# Side-chain swaps in a nanobody against a DUF2441 protein

The starting design was a 116-residue nanobody modelled against a DUF2441 domain-containing protein, or possibly one domain of it.

Target sequence: MEQYTTYRVKGKEIGLTFLFKYTLNGDLNGFEVAEGVLEDKQMSWLFSPRFPATESLIKANWINNTDICSKFDISIKPADISFNAMWTIFEYKVGKLEAEKEYKKMKEAEIIECMIAIPGYLKHIRENSIAQIHLCRYISKKRYQDELPTSPKGKNENPLLRNLAYKKTEK

Starting nanobody: EVQLVESGGGLVQAGGSLRLFCAASGFTLSDYNIAWLRQAPGKRREWVALILPKSFTVYADSVKDRFTISRDNAKNTVSLQMNSLKPEDTAIYFCARGGDGPLDLWGQGTQVTVSS

Predicted complex (target, then binder):
């Protein structure tokens, strides 16, 4: 289950509602006309470079845009970054109490970093037959910061496939 | 000298497939949002698909899972693969570029006719 921040753009007078969904990385994941039908003028306006291709763009160019906000109400449903969401995407449901204690120590930025990393971690261990560690250790040892090796094109070119490597810390 | 030219339209039976092409000259397609739109006789123009510079694609509900928009940067073209065609897909299909304002450059269109 992927987590998205959803921006709901509802017309005040116009029967149009847009949904823009962004991943935790801020990449556009979905666009939907949830209500209404686009007319020529609206299509021309929307599909111009103002189209919010990233979360940074909708935040910068739509939320504080007087013209847009005069015609639309923008509401935000933040991505679910709760412990239950993290527990669910981690899938290996062992040691829940200990994992929740570690989660509660995390800053929001660390929670997001962790949730972004989990799918790649799961893919890596599945592809390389590596045993999954418990979520509590994944958090406490900051394994979400590991720089996971890519598959080598030749044999024995990347010994890190059998061992996870720590990712460099960025500030 | 800047233009878009559609091609690949034609007559096809229901359930069939067709691939449309949109070729750009005078500018680099990958720098712009490119949309496919269509207009059936007596009907309002509607959007079909959109491709962004980073290759993210968006589809109208009526064509989702049947149509695929893609870009070939080497040929400076955008294409629309249309599968499982229905009579209601009969329309003139246009490609258009999102410029500094609204969609500011359009092709002349290519006719797609789907017989039942």
């Amino acid at each position: 289950m992927e987590q998205y921040t959803t921006y709901r753009v509802k017309g005040k007078e116009i029967g149009l509602t847009f949904l823009f969904k962004y991943t935790l990385n801020g990449d556009l994941n979905g666009f939907e006309v949830a209500e209404g039908v686009l007319e020529d003028k609206q299509m021309s306006w929307l599909f111009s470079p103002r189209f919010p291709a990233t979360e940074s763009l909708i935040k910068a160019n739509w939320i504080n845009n007087t013209d847009i906000c005069s015609k639309f109400d923008i509401s935000i449903k933040p991505a679910d970054i709760s412990f239950n969401a993290m527990w669910t995407i981690f899938e290996y449901k062992v040691g829940k109490l200990e994992a929740e204690k570690e989660y509660k120590k995390m800053k929001e930025a660390e929670i997001i970093e962790c949730m972004i990393a989990i799918p790649g971690y799961l893919k890596h261990i599945r592809e390389n037959s590596i045993a999954q560690i418990h979520l509590c250790r994944y958090i406490s040892k900051k394994r979400y910061q590991d720089e996971l090796p890519t598959s080598p094109k030749g044999k024995n070119e990347n010994p890190l496939l059998r061992n996870l490597a720590y990712k460099k810390t960025e500030k | 000298e800047v233009q878009l030219v559609e091609s690949g339209g034609g007559l096809v039976q229901a359930g069939g497939s067709l691939r449309l092409f949109c070729a750009a000259s005078g500018f680099t397609l990958s720098d712009y949002n490119i949309a496919w739109l269509r207009q059936a006789p007596g009907k309002r123009r509607e959007w079909v698909a959109l491709i962004l510079p980073k290759s993210f694609t968006v589809y109208a509900d009526s064509v989702k899972d049947r149509f695929t928009i893609s870009r070939d940067n080497a040929k400076n073209t955008v294409s629309l693969q249309m599968n499982s065609l229905k009579p209601e897909d009969t329309a003139i299909y246009f490609c258009a570029r999102g410029g500094d304002g609204p969609l500011d450059l359009w092709g002349q269109g290519t006719q797609v006719t789907v017989s039942s």

Numbering runs sequentially along each chain and follows no antibody scheme. All structures and outcomes were computed, not measured by experiment.

The nanobody sat across a target helix bearing M43, S44 and F47, along with the neighbouring strand and loops. Its framework residues L37 and W47 covered target M43, with W47 also reaching L38 and F47, while its R44 formed a salt bridge with target E39. CDR2 lay against target L28 to F31, F51 and A53. CDR1 hydrogen-bonded to the target backbone, and CDR3 rested on target S44.

Each candidate was made from the baseline, the best design up to that point, and compared with it.

## 1. G99→S

Binder G99, in CDR3, only grazed target S48 and P49. Our model suggested that G99→S hindered recognition of the target. The candidate had no reliable docked position, so its contacts could not be read. Glycine allows tight approaches and unusual backbone angles, and serine may have interfered with either. G99 stayed.

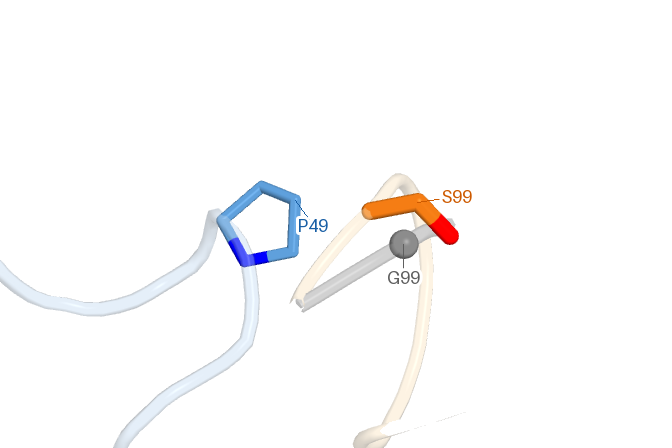
G99→S is overlaid on the baseline pose near target P49, with the old side chain gray, the new one orange and target residues blue. Dashes in these pictures mark polar contacts in a single prediction; the discussion ignores those that don't recur across predictions.

## 2. F56→T

In CDR2, the ring of binder F56 lay against target L28, N29 and G30. The sequence containing F56→T was predicted to bind more loosely. The model could not place it with confidence. Small, polar threonine would cover less surface than the ring, which may have mattered in this sequence. The baseline was unchanged.

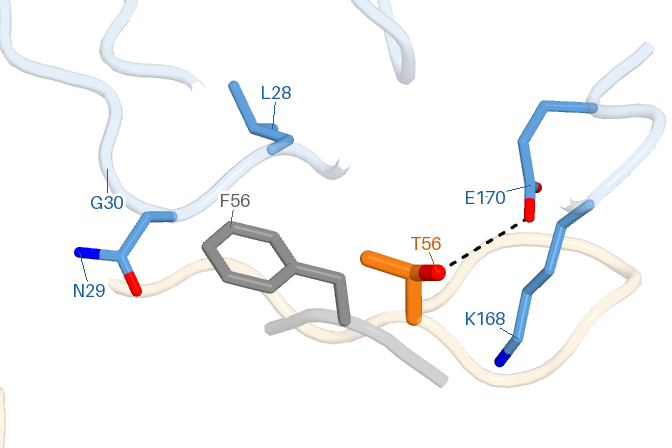
F56→T is shown with target L28, N29 and G30.

## 3. P102→D

The next swap was P102→D in CDR3, where the proline rested on target S44. Predicted binding was greatly enhanced. Aspartate kept that contact, and the backbone of binder G101 gained a hydrogen bond to target R50. Removing proline's rigid ring may have let the loop settle more favorably. This candidate became the baseline.

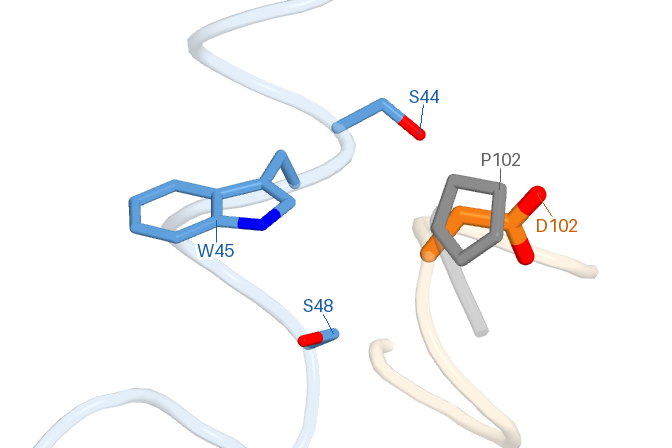
P102→D is shown with target S44, W45 and S48.

## 4. V58→M + G98→T + L103→T

Binder V58, in CDR2, touched target F31. In CDR3, G98 skimmed target F47 to P49, while L103 lay against target S44 and F47 and hydrogen-bonded to S44 through its backbone. Next to the baseline, this candidate was predicted to bind far worse, and its placement was uncertain. Threonine may have crowded position 98 or supplied too little nonpolar surface at 103, but the swaps could not be separated. None was kept.

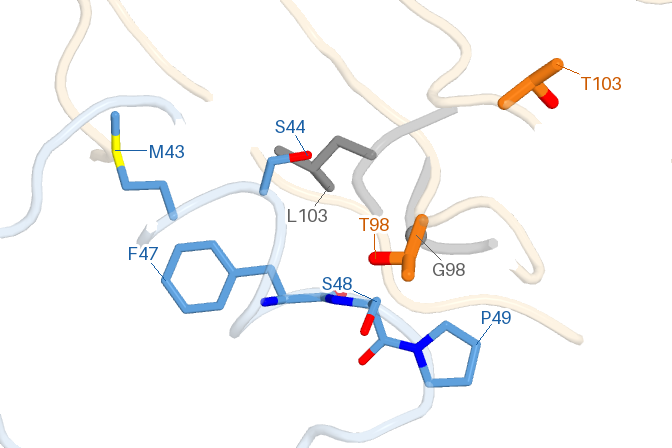
G98→T and L103→T are overlaid on the baseline pose near target M43, S44 and F47 to P49.

## 5. N33→V + F56→Y + V58→L

Binder N33, in CDR1, hydrogen-bonded to the backbone of target F47 and S48. F56 covered target L28 to G30, and V58 met target F31. With these swaps applied, predicted binding went down sharply.

V33 touched target S48, but its side chain could not form hydrogen bonds. Y56 lay against target L28 and hydrogen-bonded to its backbone, L58 met target L28 and F51 instead of F31, and binder W47 lost contact with target M43. The new contacts apparently did not repay the losses, and the baseline stood.

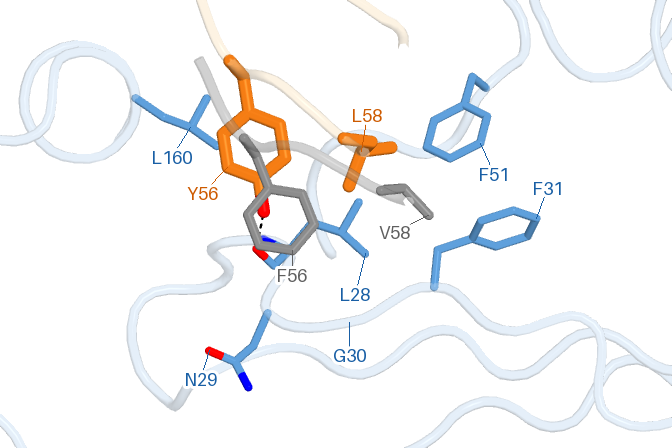
F56→Y and V58→L are shown with target L28 to F31 and F51.

## 6. L50→F + F56→V + V58→Y

These swaps all fell in CDR2, where L50 nestled against target F47 and F51, F56 against L28 to G30, and V58 against F31. The model suggested that the combination severely hindered recognition. No dependable complex emerged. Rings at 50 and 58 may have overfilled an already aromatic patch, though no single swap could be blamed. The candidate was dropped.

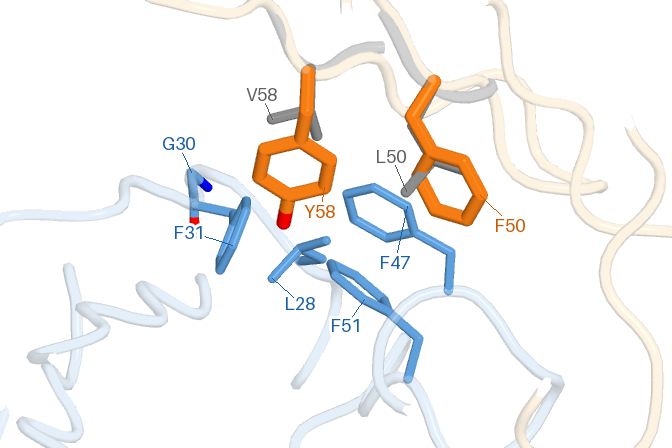
V58→Y and L50→F are overlaid on the baseline pose near target F31, F47 and F51.

## 7. L50→E + D102→Y + L103→F

Binder L50 contacted target F47 and F51, D102 touched target S44, and L103 met both S44 and F47. The sequence containing these swaps was expected to bind much more loosely, and its docking was unresolved. Burying glutamate against phenylalanines is generally costly, and the new CDR3 rings may also have crowded the helix. The baseline was retained.

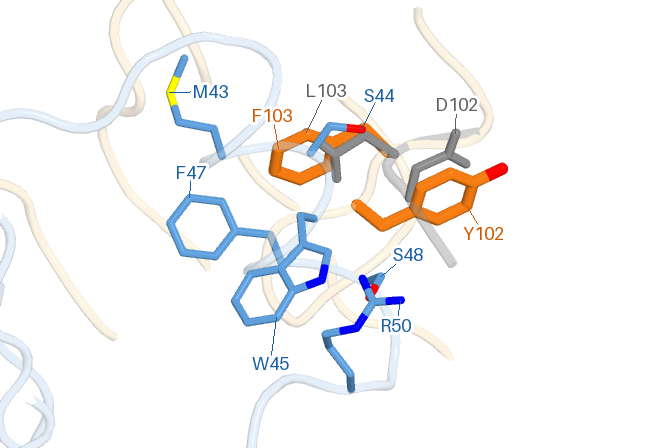
L103→F and D102→Y are overlaid on the baseline pose near target M43, S44, F47 and S48.

## 8. G99→R

Here G99→R was examined, at the glycine that brushed target S48 and P49. Computed binding was greatly diminished, with no trustworthy placement. As with serine, the added side chain may have cost the loop room or flexibility. Arginine also brought a positive charge near target R50. Glycine remained.

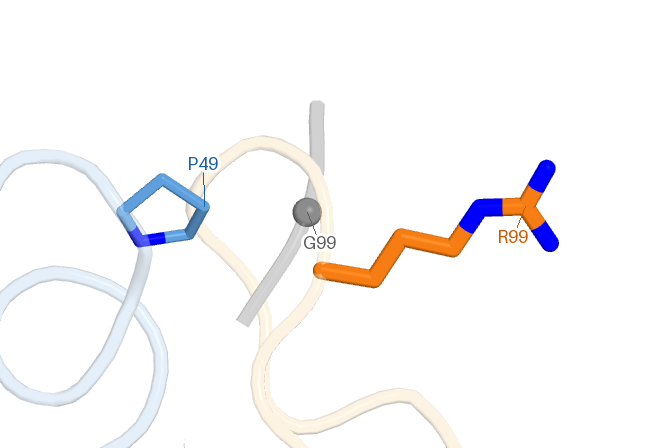
G99→R is shown with target P49.

## 9. N33→P + F56→P + L103→Y

This candidate altered every CDR: N33 bonded to the backbone of target F47 and S48, F56 covered target L28 to G30, and L103 lay on the target helix. Relative to the baseline, it was predicted to bind far worse. The model found no convincing arrangement. Proline lacks asparagine's hydrogen-bonding amide and constrains loops, while tyrosine is bulkier than leucine, so any of the swaps could have contributed. All were discarded.

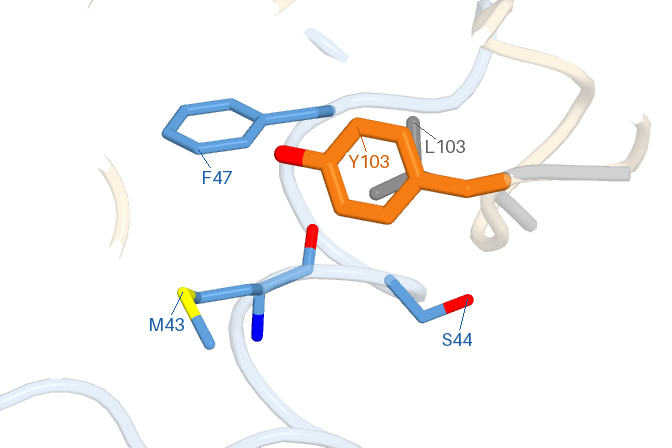
L103→Y is overlaid on the baseline pose near target M43, S44 and F47.

## 10. N33→D

The amide of binder N33 hydrogen-bonded to the backbone of target F47 and S48. When N33→D was applied, predicted binding fell steeply and the pose became uncertain. Aspartate has nearly the same shape but cannot donate side-chain hydrogen bonds. If N33 was donating to backbone carbonyls, the swap would have left a negative charge facing those oxygens. N33 was kept.

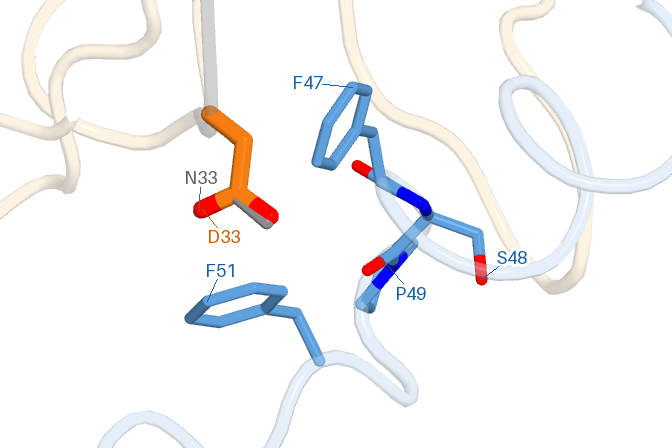
N33→D is overlaid on the baseline pose near target F47, S48, P49 and F51.

## 11. F56→E

Binder F56 still lay along target L28, N29 and G30. Our model suggested that F56→E strongly hindered recognition, and it gave no firm pose. A carboxylate probably suited neither the nonpolar target L28 nor the acidic D27 beside it. The swap was not adopted.

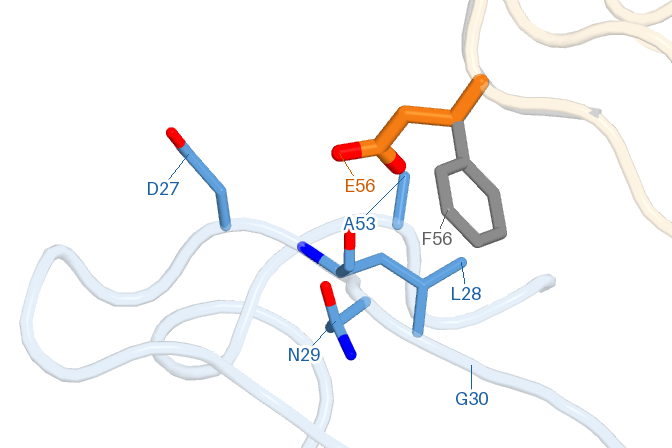
F56→E is overlaid on the baseline pose near target D27 to G30.

## 12. F56→T

The swap from candidate 2 returned, again replacing the ring on target L28 to G30, but now in a binder carrying D102. This sequence was predicted to bind more tightly and became the baseline.

T56 touched only target L28. Elsewhere, binder D61 came close to target E32, a like-charge pairing that would normally be unfavorable. These contacts did not explain the gain. The reversal suggested that the effect at 56 depended on the rest of the binder, perhaps because CDR3 now held the complex well enough to spare the ring.

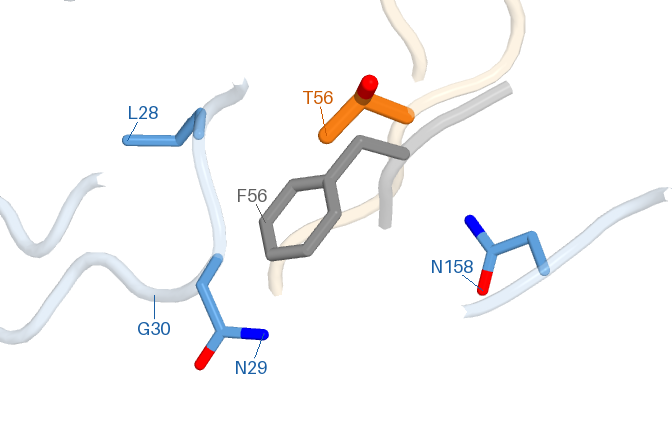
F56→T is shown with target L28, N29, G30 and N158.

## 13. G99→A

G99→A added just a methyl group where the binder lightly touched target S48 and P49. Modelled binding was diminished. A99 kept only a faint contact with P49. With serine and arginine also faring worse, the likely requirement was glycine's minimal size or backbone freedom. The baseline kept G99.

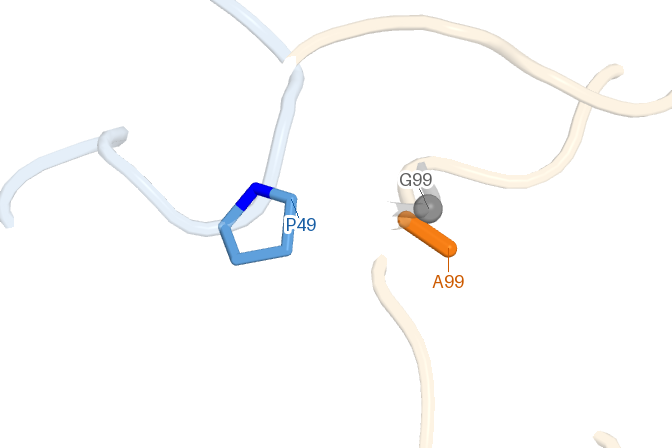
G99→A is shown with target P49.

## 14. L103→V

Binder L103 pressed against target S44 and F47, with its backbone hydrogen-bonded to S44. Compared with the baseline, the L103→V candidate was expected to bind far worse. It could not be docked reliably. Valine is also nonpolar, but it is shorter and branches nearer the backbone, so leucine's reach and shape probably mattered. Leucine stayed.

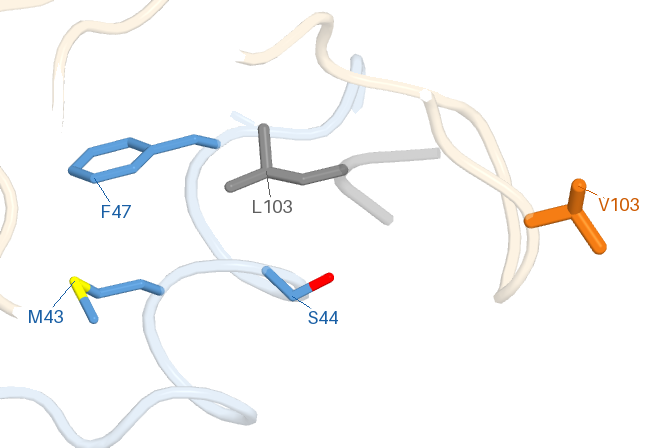
L103→V is overlaid on the baseline pose near target M43, S44 and F47.

## 15. N33→A + L50→V + G98→Q

Binder N33 bonded to the backbone of target F47 and S48, L50 met target F47 and F51, and G98 passed lightly over target F47 to P49. With these swaps, computed binding dropped heavily and no clear pose remained. Lost hydrogen bonding, a shorter side chain at 50 and added bulk at 98 were all plausible causes. The baseline held.

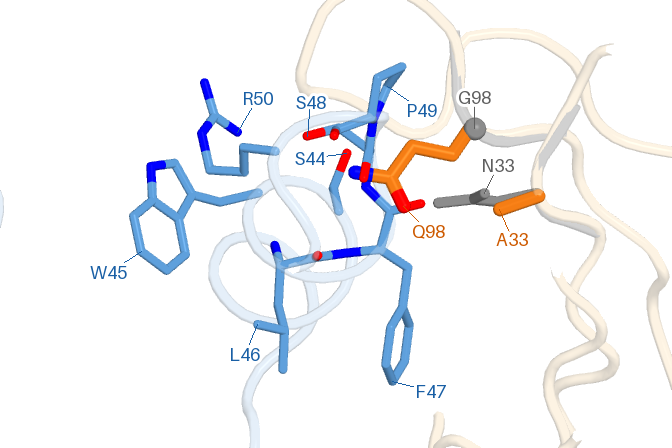
G98→Q and N33→A are overlaid on the baseline pose near target S44 to R50.

## 16. S55→G + T57→A + D102→G

Binder S55 and T57, in CDR2, had no consistent contact with the target, while D102 rested on target S44. The model suggested that these swaps together enhanced recognition, and all were carried forward.

G55 and A57 likewise made no lasting contact, and G102 only brushed target S44 and S48. Binder L103 gained contact with target M43, while G101 lost its hydrogen bond to target R50. Neither that bond nor the aspartate was therefore indispensable. A more flexible CDR3 may have seated L103 better, but the CDR2 swaps could equally have contributed.

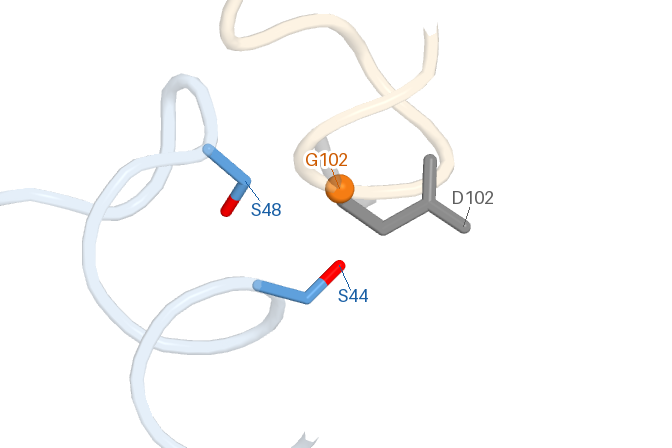
D102→G is shown with target S44 and S48.

## The final design

Candidate 16 was the best overall, differing from the start by S55→G + F56→T + T57→A + P102→G. It had a confidently modelled interface and was predicted to bind far better than the starting design.

Final nanobody: EVQLVESGGGLVQAGGSLRLFCAASGFTLSDYNIAWLRQAPGKRREWVALILPKGTAVYADSVKDRFTISRDNAKNTVSLQMNSLKPEDTAIYFCARGGDGGLDLWGQGTQVTVSS

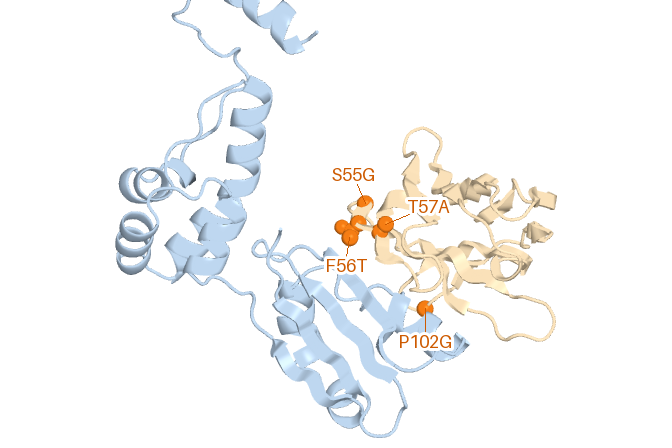
The final complex is shown with the target pale blue, the binder pale orange and the side chains that differ from the start as orange spheres.

## What this target wants

The predictions favored nonpolar cover over target F31, M43, F47 and F51. Binder L37, R45 and W47 supplied it from the framework, and L50, L52 and V58 from CDR2. Of these, only 50 and 58 were varied, always alongside other swaps, so their exact needs remained unresolved.

Single swaps gave clearer guidance. They favored a neutral hydrogen-bond donor, asparagine, at binder 33 facing the backbone of target F47 and S48. They also favored glycine at 99 and leucine over valine at 103 against the helix. At 102, aspartate outperformed proline, and glycine served well alongside G55 and A57. At 56, threonine was preferred only after CDR3 had changed.

The predictions argued against a negative charge at binder 33 or 56, added bulk at 99 and a shortened side chain at 103. They also showed that a swap rejected in one sequence could be worth retesting once the baseline had moved.